Reading a minibinder's interface with an SGNH esterase

The target is an SGNH hydrolase-type esterase domain-containing protein from a Chitinophagia bacterium: MYADDVIFRYQPKQIVIYCGENDLAGSDLVTADSVLHRFKTLFFMIREKLPTTPVLYLSMKPSPSRRKYLPLIEAGNQKIKAFLTTQRQGYFLDVYTAMLTPQGTIRGDIFTADSLHMNKKGYALWQPLLEPLLHL

The starting design is a 63-residue minibinder: MYRVYVYRAATETLALFVYDDDSARAIIARLRARYPNVVVSDDETTVEFPNGSFIRVARARRR

The two are predicted to dock like this:
């Protein structure tokens, strides 16, 4: 991995990670367990160098163009959340639920025309959830 | 306070590292010295690796 020795050397006070969604959508062979395994690998690599630094995992989001993968995304989020409850200073932020309507459907108005990338309104949903956690 | 964004192209992972001091300048300088094939932006806030990975330093807007 590029640059890990430089980044970790300066002892960051907090780490936020977003990963997994592209893996699940990129191959039928990728499972929720595969995503969990990849995250565990990254998490323990961080812990080897930074044993007490808070790590916040940002949940995978419900993208409309990836609707058929939502069961896998939900399972992956649940597995990572459960894993993090067993770890010191490991935290899970649920952005998935905030991106659904009250009826449980994907909010379409927060994605660009490609139904994958968030627009400004989508980032505005994440901001009040994430920014209070970055003041640490 | 500084935010350092790290994008790793091989795993499509985005990570944010928060530092409470001015380590950002030292990080860019060490990356330039350690990895001679990187491209550093004119304002010295971004380091791009040949594989499309990048590291970008941004000042946190406080409040």
């Amino acid at each position: 991995m590029y640059a890990d020795d430089v980044i970790f050397r300066y002892q960051p006070k907090q780490i936020v990670i977003y990963c997994g969604e592209n893996d699940l959508a990129g191959s039928d062979l990728v499972t929720a367990d595969s995503v969990l395994h990849r995250f565990k690998t990254l998490f323990f690599m961080i812990r080897e160098k930074l044993p007490t630094t808070p790590v916040l995992y940002l949940s995978m989001k419900p993208s409309p163009s990836r609707r058929k993968y939502l069961p896998l995304i939900e399972a992956g989020n649940q597995k990572i959340k459960a894993f993090l409850t067993t770890q010191r200073q490991g935290y899970f932020l649920d952005v998935y639920t905030a991106m659904l309507t009250p009826q449980g459907t994907i909010r379409g108005d927060i994605f660009t025309a490609d139904s994958l990338h968030m627009n400004k309104k989508g980032y505005a949903l994440w901001q009040p959830l994430l920014e209070p956690l970055l003041h640490l | 306070m500084y935010r350092v964004y790290v994008y790793r192209a091989a795993t499509e992972t985005l990570a944010l590292f928060v530092y409470d001091d001015d380590s950002a300048r030292a990080i860019i300088a060490r990356l330039r010295a350690r990895y001679p094939n990187v491209v550093v932006s004119d304002d010295e806030t971004t380091v791009e690796f040949p594989n499309g990975s990048f590291i970008r330093v941004a000042r946190a807007r406080r409040r």

The site combines a target strand, Lys13 to Tyr18, with the helix and loops before it. The binder's second strand pairs with that strand through backbone hydrogen bonds, while its helix lies against target Val6, Ile7 and Tyr10. All structures and binding outcomes here are computed rather than measured. Each mutant is made from, and compared with, the running best, initially the starting design.

Q: Binder Phe17, on the pairing strand, nestles among target Ile7, Phe8, Pro12 and Ile15. What does the swap F17L do?

A: Predicted affinity falls sharply, and Phe17 stays. The mutant has no reliable placement on the target, so its contacts cannot be read. Leucine may be too small to replace the ring in this hydrophobic cluster.

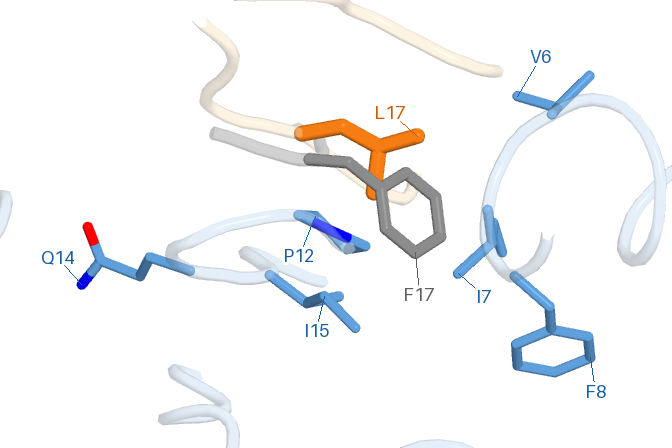
F17L beside target Val6, Ile7, Phe8, Pro12, Gln14 and Ile15, with the old side chain gray, the new one orange and target residues blue. Here and below, any dashes link polar atoms that lie close in one sampled model; the description keeps to bonds found in a majority of the models.

Q: Binder Val18 makes backbone hydrogen bonds with target Lys13 and Gln14 and rests against Gln14. How does V18R fare?

A: Predicted affinity is higher, and this mutant becomes the running best. Arginine keeps the pairing, reaches target Leu134, and adds hydrogen bonds to Gln14 and the Leu134 backbone. Its length and polar tip probably engage partners beyond valine's reach.

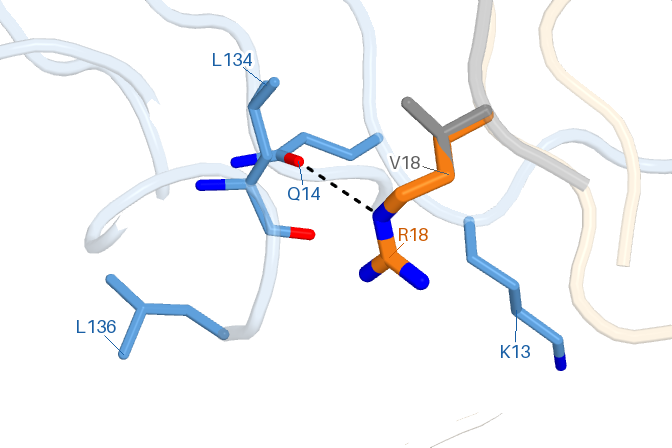
V18R with target Lys13, Gln14, Leu134 and Leu136.

Q: On the same strand, binder Tyr19 lies against target Tyr10, Gln11 and Pro12 and hydrogen-bonds to the Ile7 backbone. What follows from Y19E?

A: The modelled interaction gets much weaker, and the swap is dropped. The binder sits differently, with its glutamate just grazing target Asn22. A charged carboxylate is probably a poor substitute for a broad ring against the target's loop.

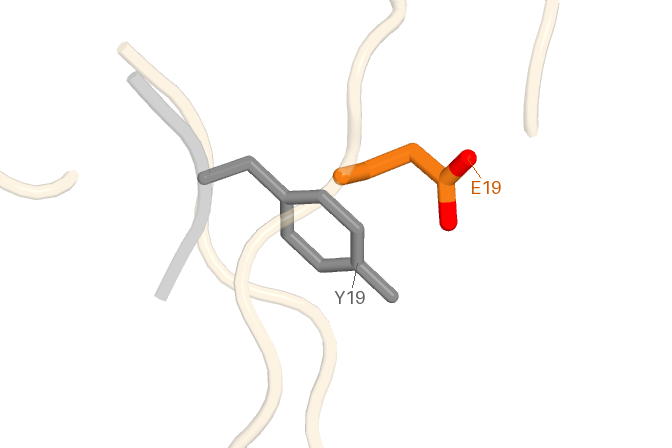
Y19E, with the old binder laid onto the new pose.

Q: Ala26, in the binder's helix, touches target Tyr10. What about A26V?

A: Predicted affinity is about the same, so alanine stays. Valine meets the same tyrosine, while binder Ser23 loses its contact with it. The added bulk seems to bring no net gain.

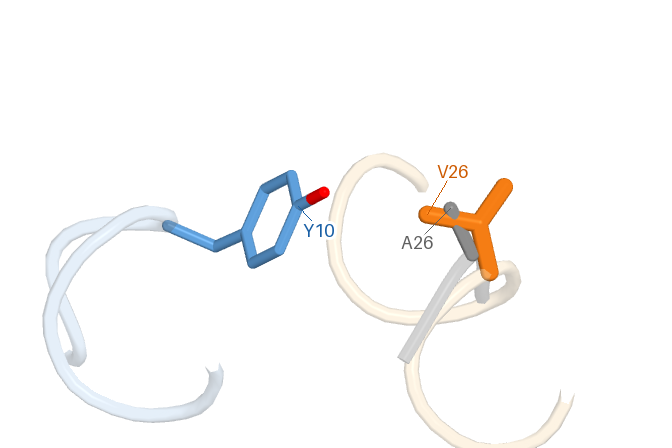
A26V with target Tyr10.

Q: Arg63, at the binder's tail, leans on target His135. What happens with R63Q?

A: Predicted binding hardly changes, and the running best stands. Glutamine finds no lasting partner, and binder Glu12 loses its hydrogen bond to target Asn22. Neither lost contact appears to matter much.

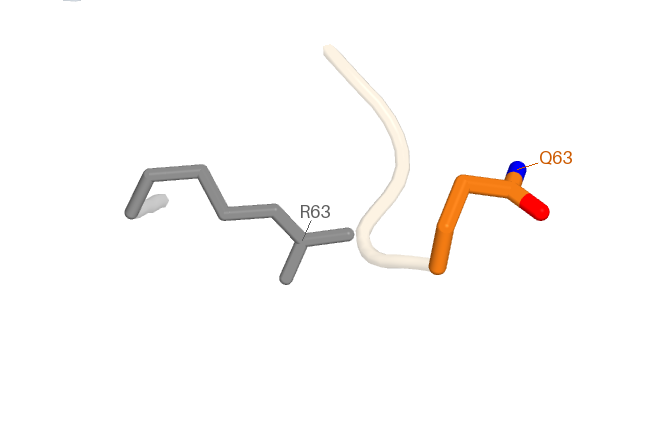
R63Q, with the old binder superimposed on the new pose.

Q: Binder Ala15, on the pairing strand, only brushes target Val16 and Ile17. What does A15F do?

A: It is predicted to improve binding and joins V18R in the running best. The ring settles against target Ile17 and Leu42, probably covering hydrophobic surface that alanine leaves open. Elsewhere, binder Tyr35, Asn51 and Ile55 gain contacts near the target's N-terminus, while binder Val6 loses touch with target Ile7.

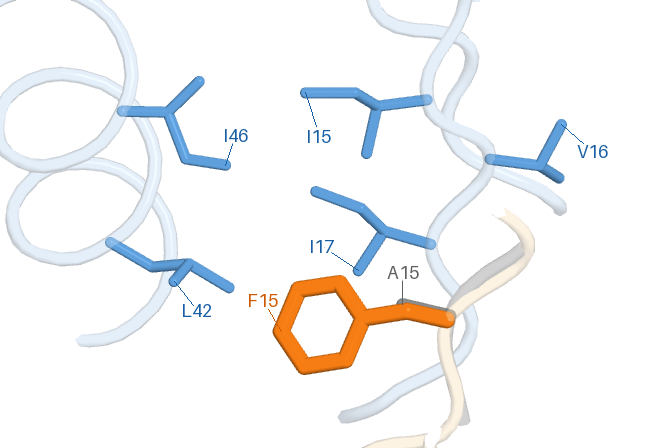
A15F with target Ile15, Val16, Ile17, Leu42 and Ile46.

Q: Among the binder's strands, Arg3 forms a salt bridge with target Glu131, Arg18 hydrogen-bonds to target Gln14, Leu134 and Leu136, and Val57 has no regular target partner. What do R3E, R18V and V57I do together?

A: Predicted affinity is far lower, and none is kept. Binder Glu3 hydrogen-bonds to target His135 in place of the salt bridge, Val18 keeps the pairing without arginine's extra bonds, and Ile57 stays out of the interface. The earlier V18R result suggests that reversing it contributes, but the shares cannot be separated.

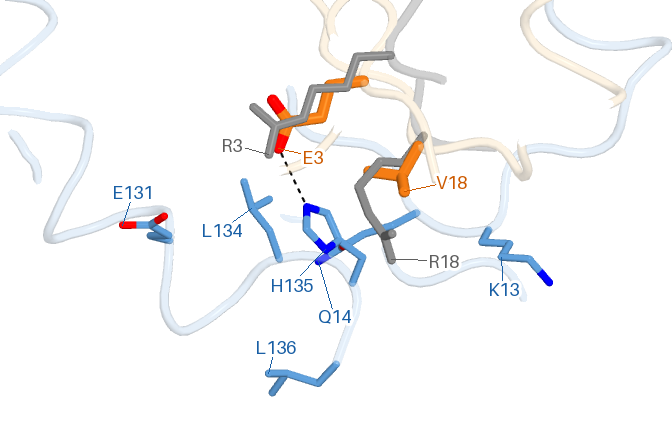
R18V and R3E with target Lys13, Gln14, Glu131, Leu134, His135 and Leu136.

Q: Binder Phe17 still sits among target Ile7, Phe8, Pro12 and Ile15. How does F17L fare now that the binder carries Phe15 and Arg18?

A: Predicted affinity falls, and phenylalanine is retained. Leucine touches target Val6, Ile7 and Ile15 but misses Phe8 and Pro12, which supports the idea that it underfills the site. The two neighbouring swaps may explain why the loss is milder this time.

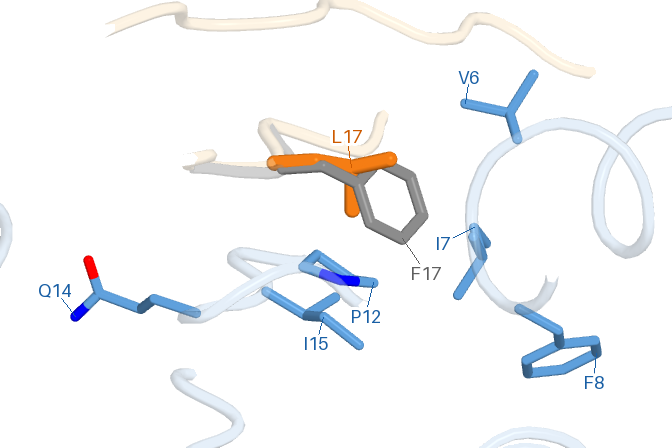
F17L with target Val6, Ile7, Phe8, Pro12, Gln14 and Ile15.

Q: Asp20, in a binder loop, forms a salt bridge with target Lys13. Binder helix residue Arg30 hydrogen-bonds to target Tyr10 and lies against the like-charged Arg9, while binder strand residue Phe49 touches target Tyr2. What comes of D20I, R30A and F49M?

A: The combination is predicted to impair binding severely and is discarded. No dependable arrangement of the complex emerges. Losing a salt bridge, a hydrogen bond and a ring may outweigh any relief of charge repulsion, though no one swap can be blamed.

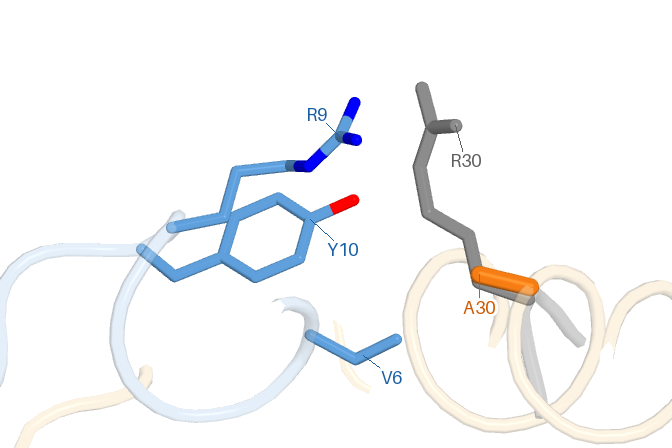
R30A with target Val6, Arg9 and Tyr10, the mutant laid onto the earlier design's pose.

Q: Binder Leu14 pairs through its backbone with target Tyr18. What is the effect of L14I?

A: The modelled interaction is about as strong as before, and leucine stays. Isoleucine makes the same pairing, which probably explains the tolerance: both side chains suit a strand, and the bond belongs to the main chain.

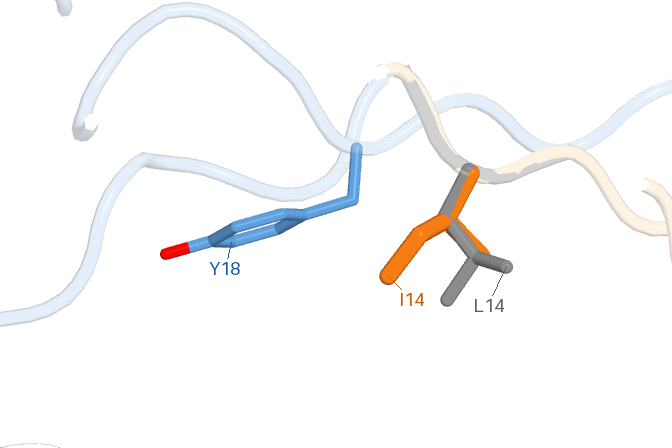
L14I with target Tyr18.

Q: In the binder's helix, Ser23 skims target Tyr10 and Leu31 meets target Ala3 and Val6. In the following loop, Tyr35 touches target Ala3 and hydrogen-bonds to its backbone. What about S23A, L31F and Y35R?

A: Predicted affinity falls steeply, and the running best is unchanged. Binder Ala23 still skims Tyr10, but Phe31 only grazes target Val6 and Arg35 has no settled contact. A poorer fit around the target's N-terminus is a plausible cause, with the individual roles unresolved.

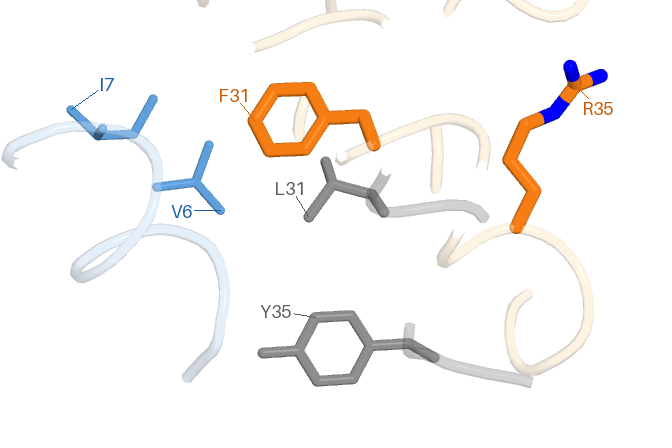
Y35R and L31F with target Val6 and Ile7, the old binder laid onto the new pose.

Q: Binder Tyr19 still covers target Tyr10, Gln11 and Pro12 and bonds to the Ile7 backbone. What does Y19F do?

A: Predicted affinity holds roughly level, and tyrosine stays. Phenylalanine gives up the hydrogen bond but keeps the contacts with the loop. Set beside Y19E, this suggests that the ring matters more than the hydroxyl.

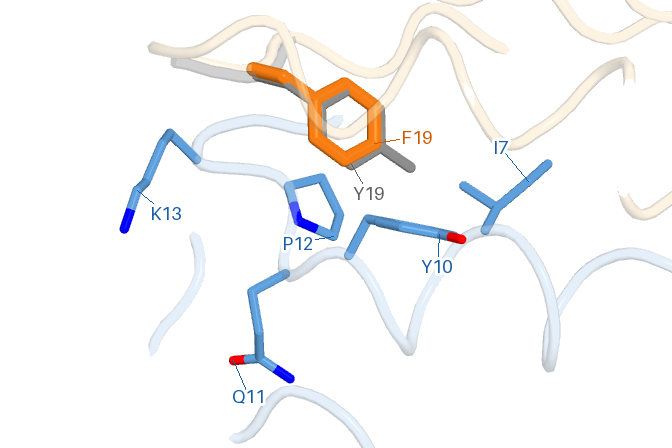
Y19F with target Ile7, Tyr10, Gln11, Pro12 and Lys13.

Q: On the pairing strand, binder Glu12 touches target Asn22 near the like-charged Asp23, and binder Leu16 pairs with target Val16 and lies against it and Leu134. Binder Phe49 meets target Tyr2. How do E12F, L16F and F49M fare?

A: The modelled interaction gets far weaker, and all three are left behind. The binder's position is too uncertain for contacts to explain why. Crowding at binder position 16 is conceivable, but F49M also appears in an earlier mutant that cannot be placed, and neither is tested alone.

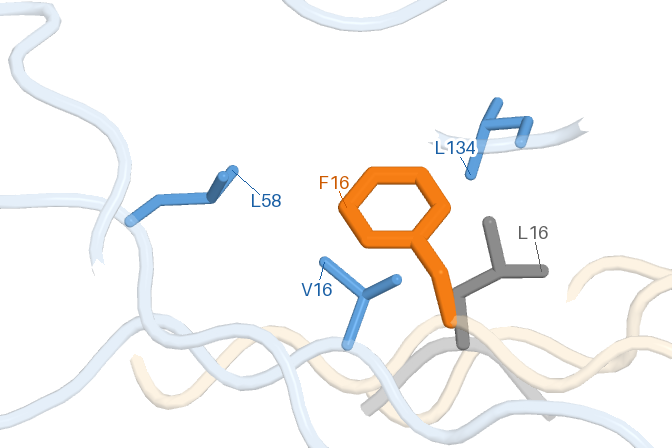
L16F with target Val16, Leu58 and Leu134.

Q: Binder Glu12 remains beside target Asn22 and Asp23, while binder loop residues Asp43 and Arg63 have no consistent target contact in the running best. What happens with E12G, D43G and R63Q?

A: Predicted affinity rises, and all three enter the running best. Binder Gly12 lightly touches target Tyr18, Cys19 and Asn22, Gly43 stays uninvolved, and Gln63 brushes target His135. Elsewhere, binder Met1 gains contact with target Lys13 as binder Asp20 loses its salt bridge there. Removing a negative charge near target Asp23 may help, but that is unproven, since only R63Q has been tried alone, with little effect on an earlier design.

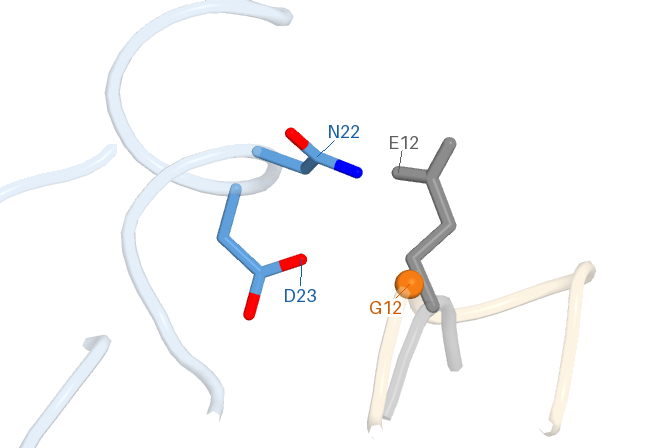
E12G with target Asn22 and Asp23.

Q: Ile27, in the binder's helix, presses against target Val6 and Tyr10. What follows from I27V?

A: Predicted affinity is lower, so isoleucine stays. Valine touches the same residues and other positions even gain contacts, so the contacts do not explain the result. The shorter side chain may fit less snugly.

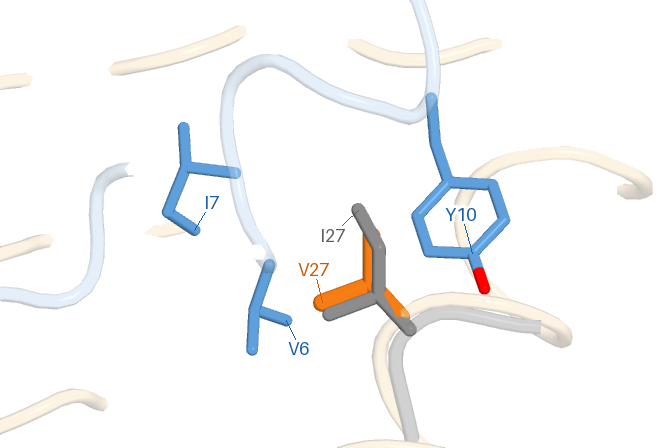
I27V with target Val6, Ile7 and Tyr10.

Q: Binder Ala26 still rests on target Tyr10. What does A26I do?

A: It is predicted to impair binding and is not kept. Isoleucine touches Tyr10, but binder Ser23 parts from that residue, binder Arg30 stops resting on target Arg9, and binder Arg34 loses its salt bridge to target Asp5. There may be room for valine here, while isoleucine is large enough to nudge the helix.

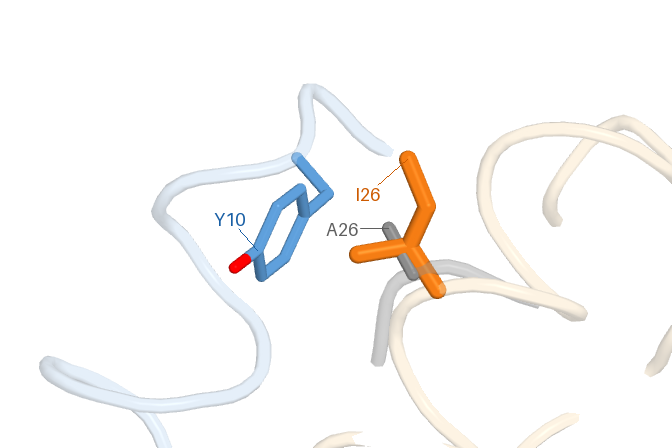
A26I with target Tyr10.

The best design overall carries E12G, A15F, V18R, D43G and R63Q. Its predicted affinity is much higher than that of the start, and its interface is modelled with confidence.

Its sequence is: MYRVYVYRAATGTLFLFRYDDDSARAIIARLRARYPNVVVSDGETTVEFPNGSFIRVARARRQ

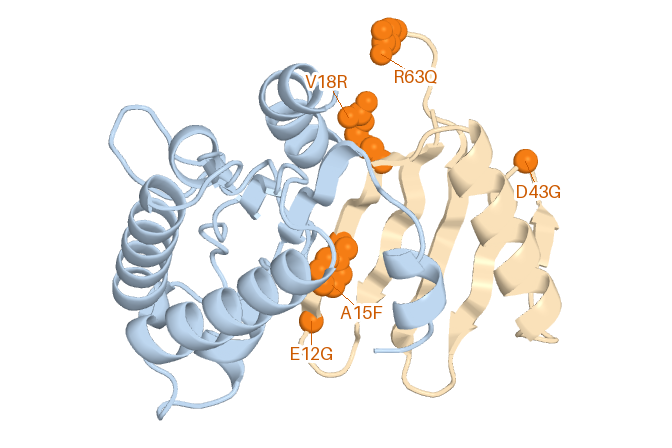
The whole final complex, with the target pale blue, the binder pale orange and the side chains that differ from the start as orange spheres.

For this target, the predictions favor a binder strand that pairs along target Lys13 to Tyr18 and presents well-matched side chains. On the binder, that means phenylalanine at 15 against target Ile17 and Leu42, phenylalanine at 17 among target Ile7, Phe8, Pro12 and Ile15, arginine at 18 reaching target Gln14 and Leu134, and an aromatic ring at 19 over target Tyr10 to Pro12. Position 14 accepts leucine or isoleucine. In the binder's helix, they favor alanine or valine at 26 and isoleucine at 27, both facing target Tyr10.

The predictions disfavor leucine at binder position 17, glutamate at 19, isoleucine at 26 and valine at 27. More tentatively, because the evidence comes from combined swaps, they favor a small uncharged residue at 12, near target Asp23, and keeping binder Arg3, Leu16, Arg30, Leu31, Tyr35 and Phe49.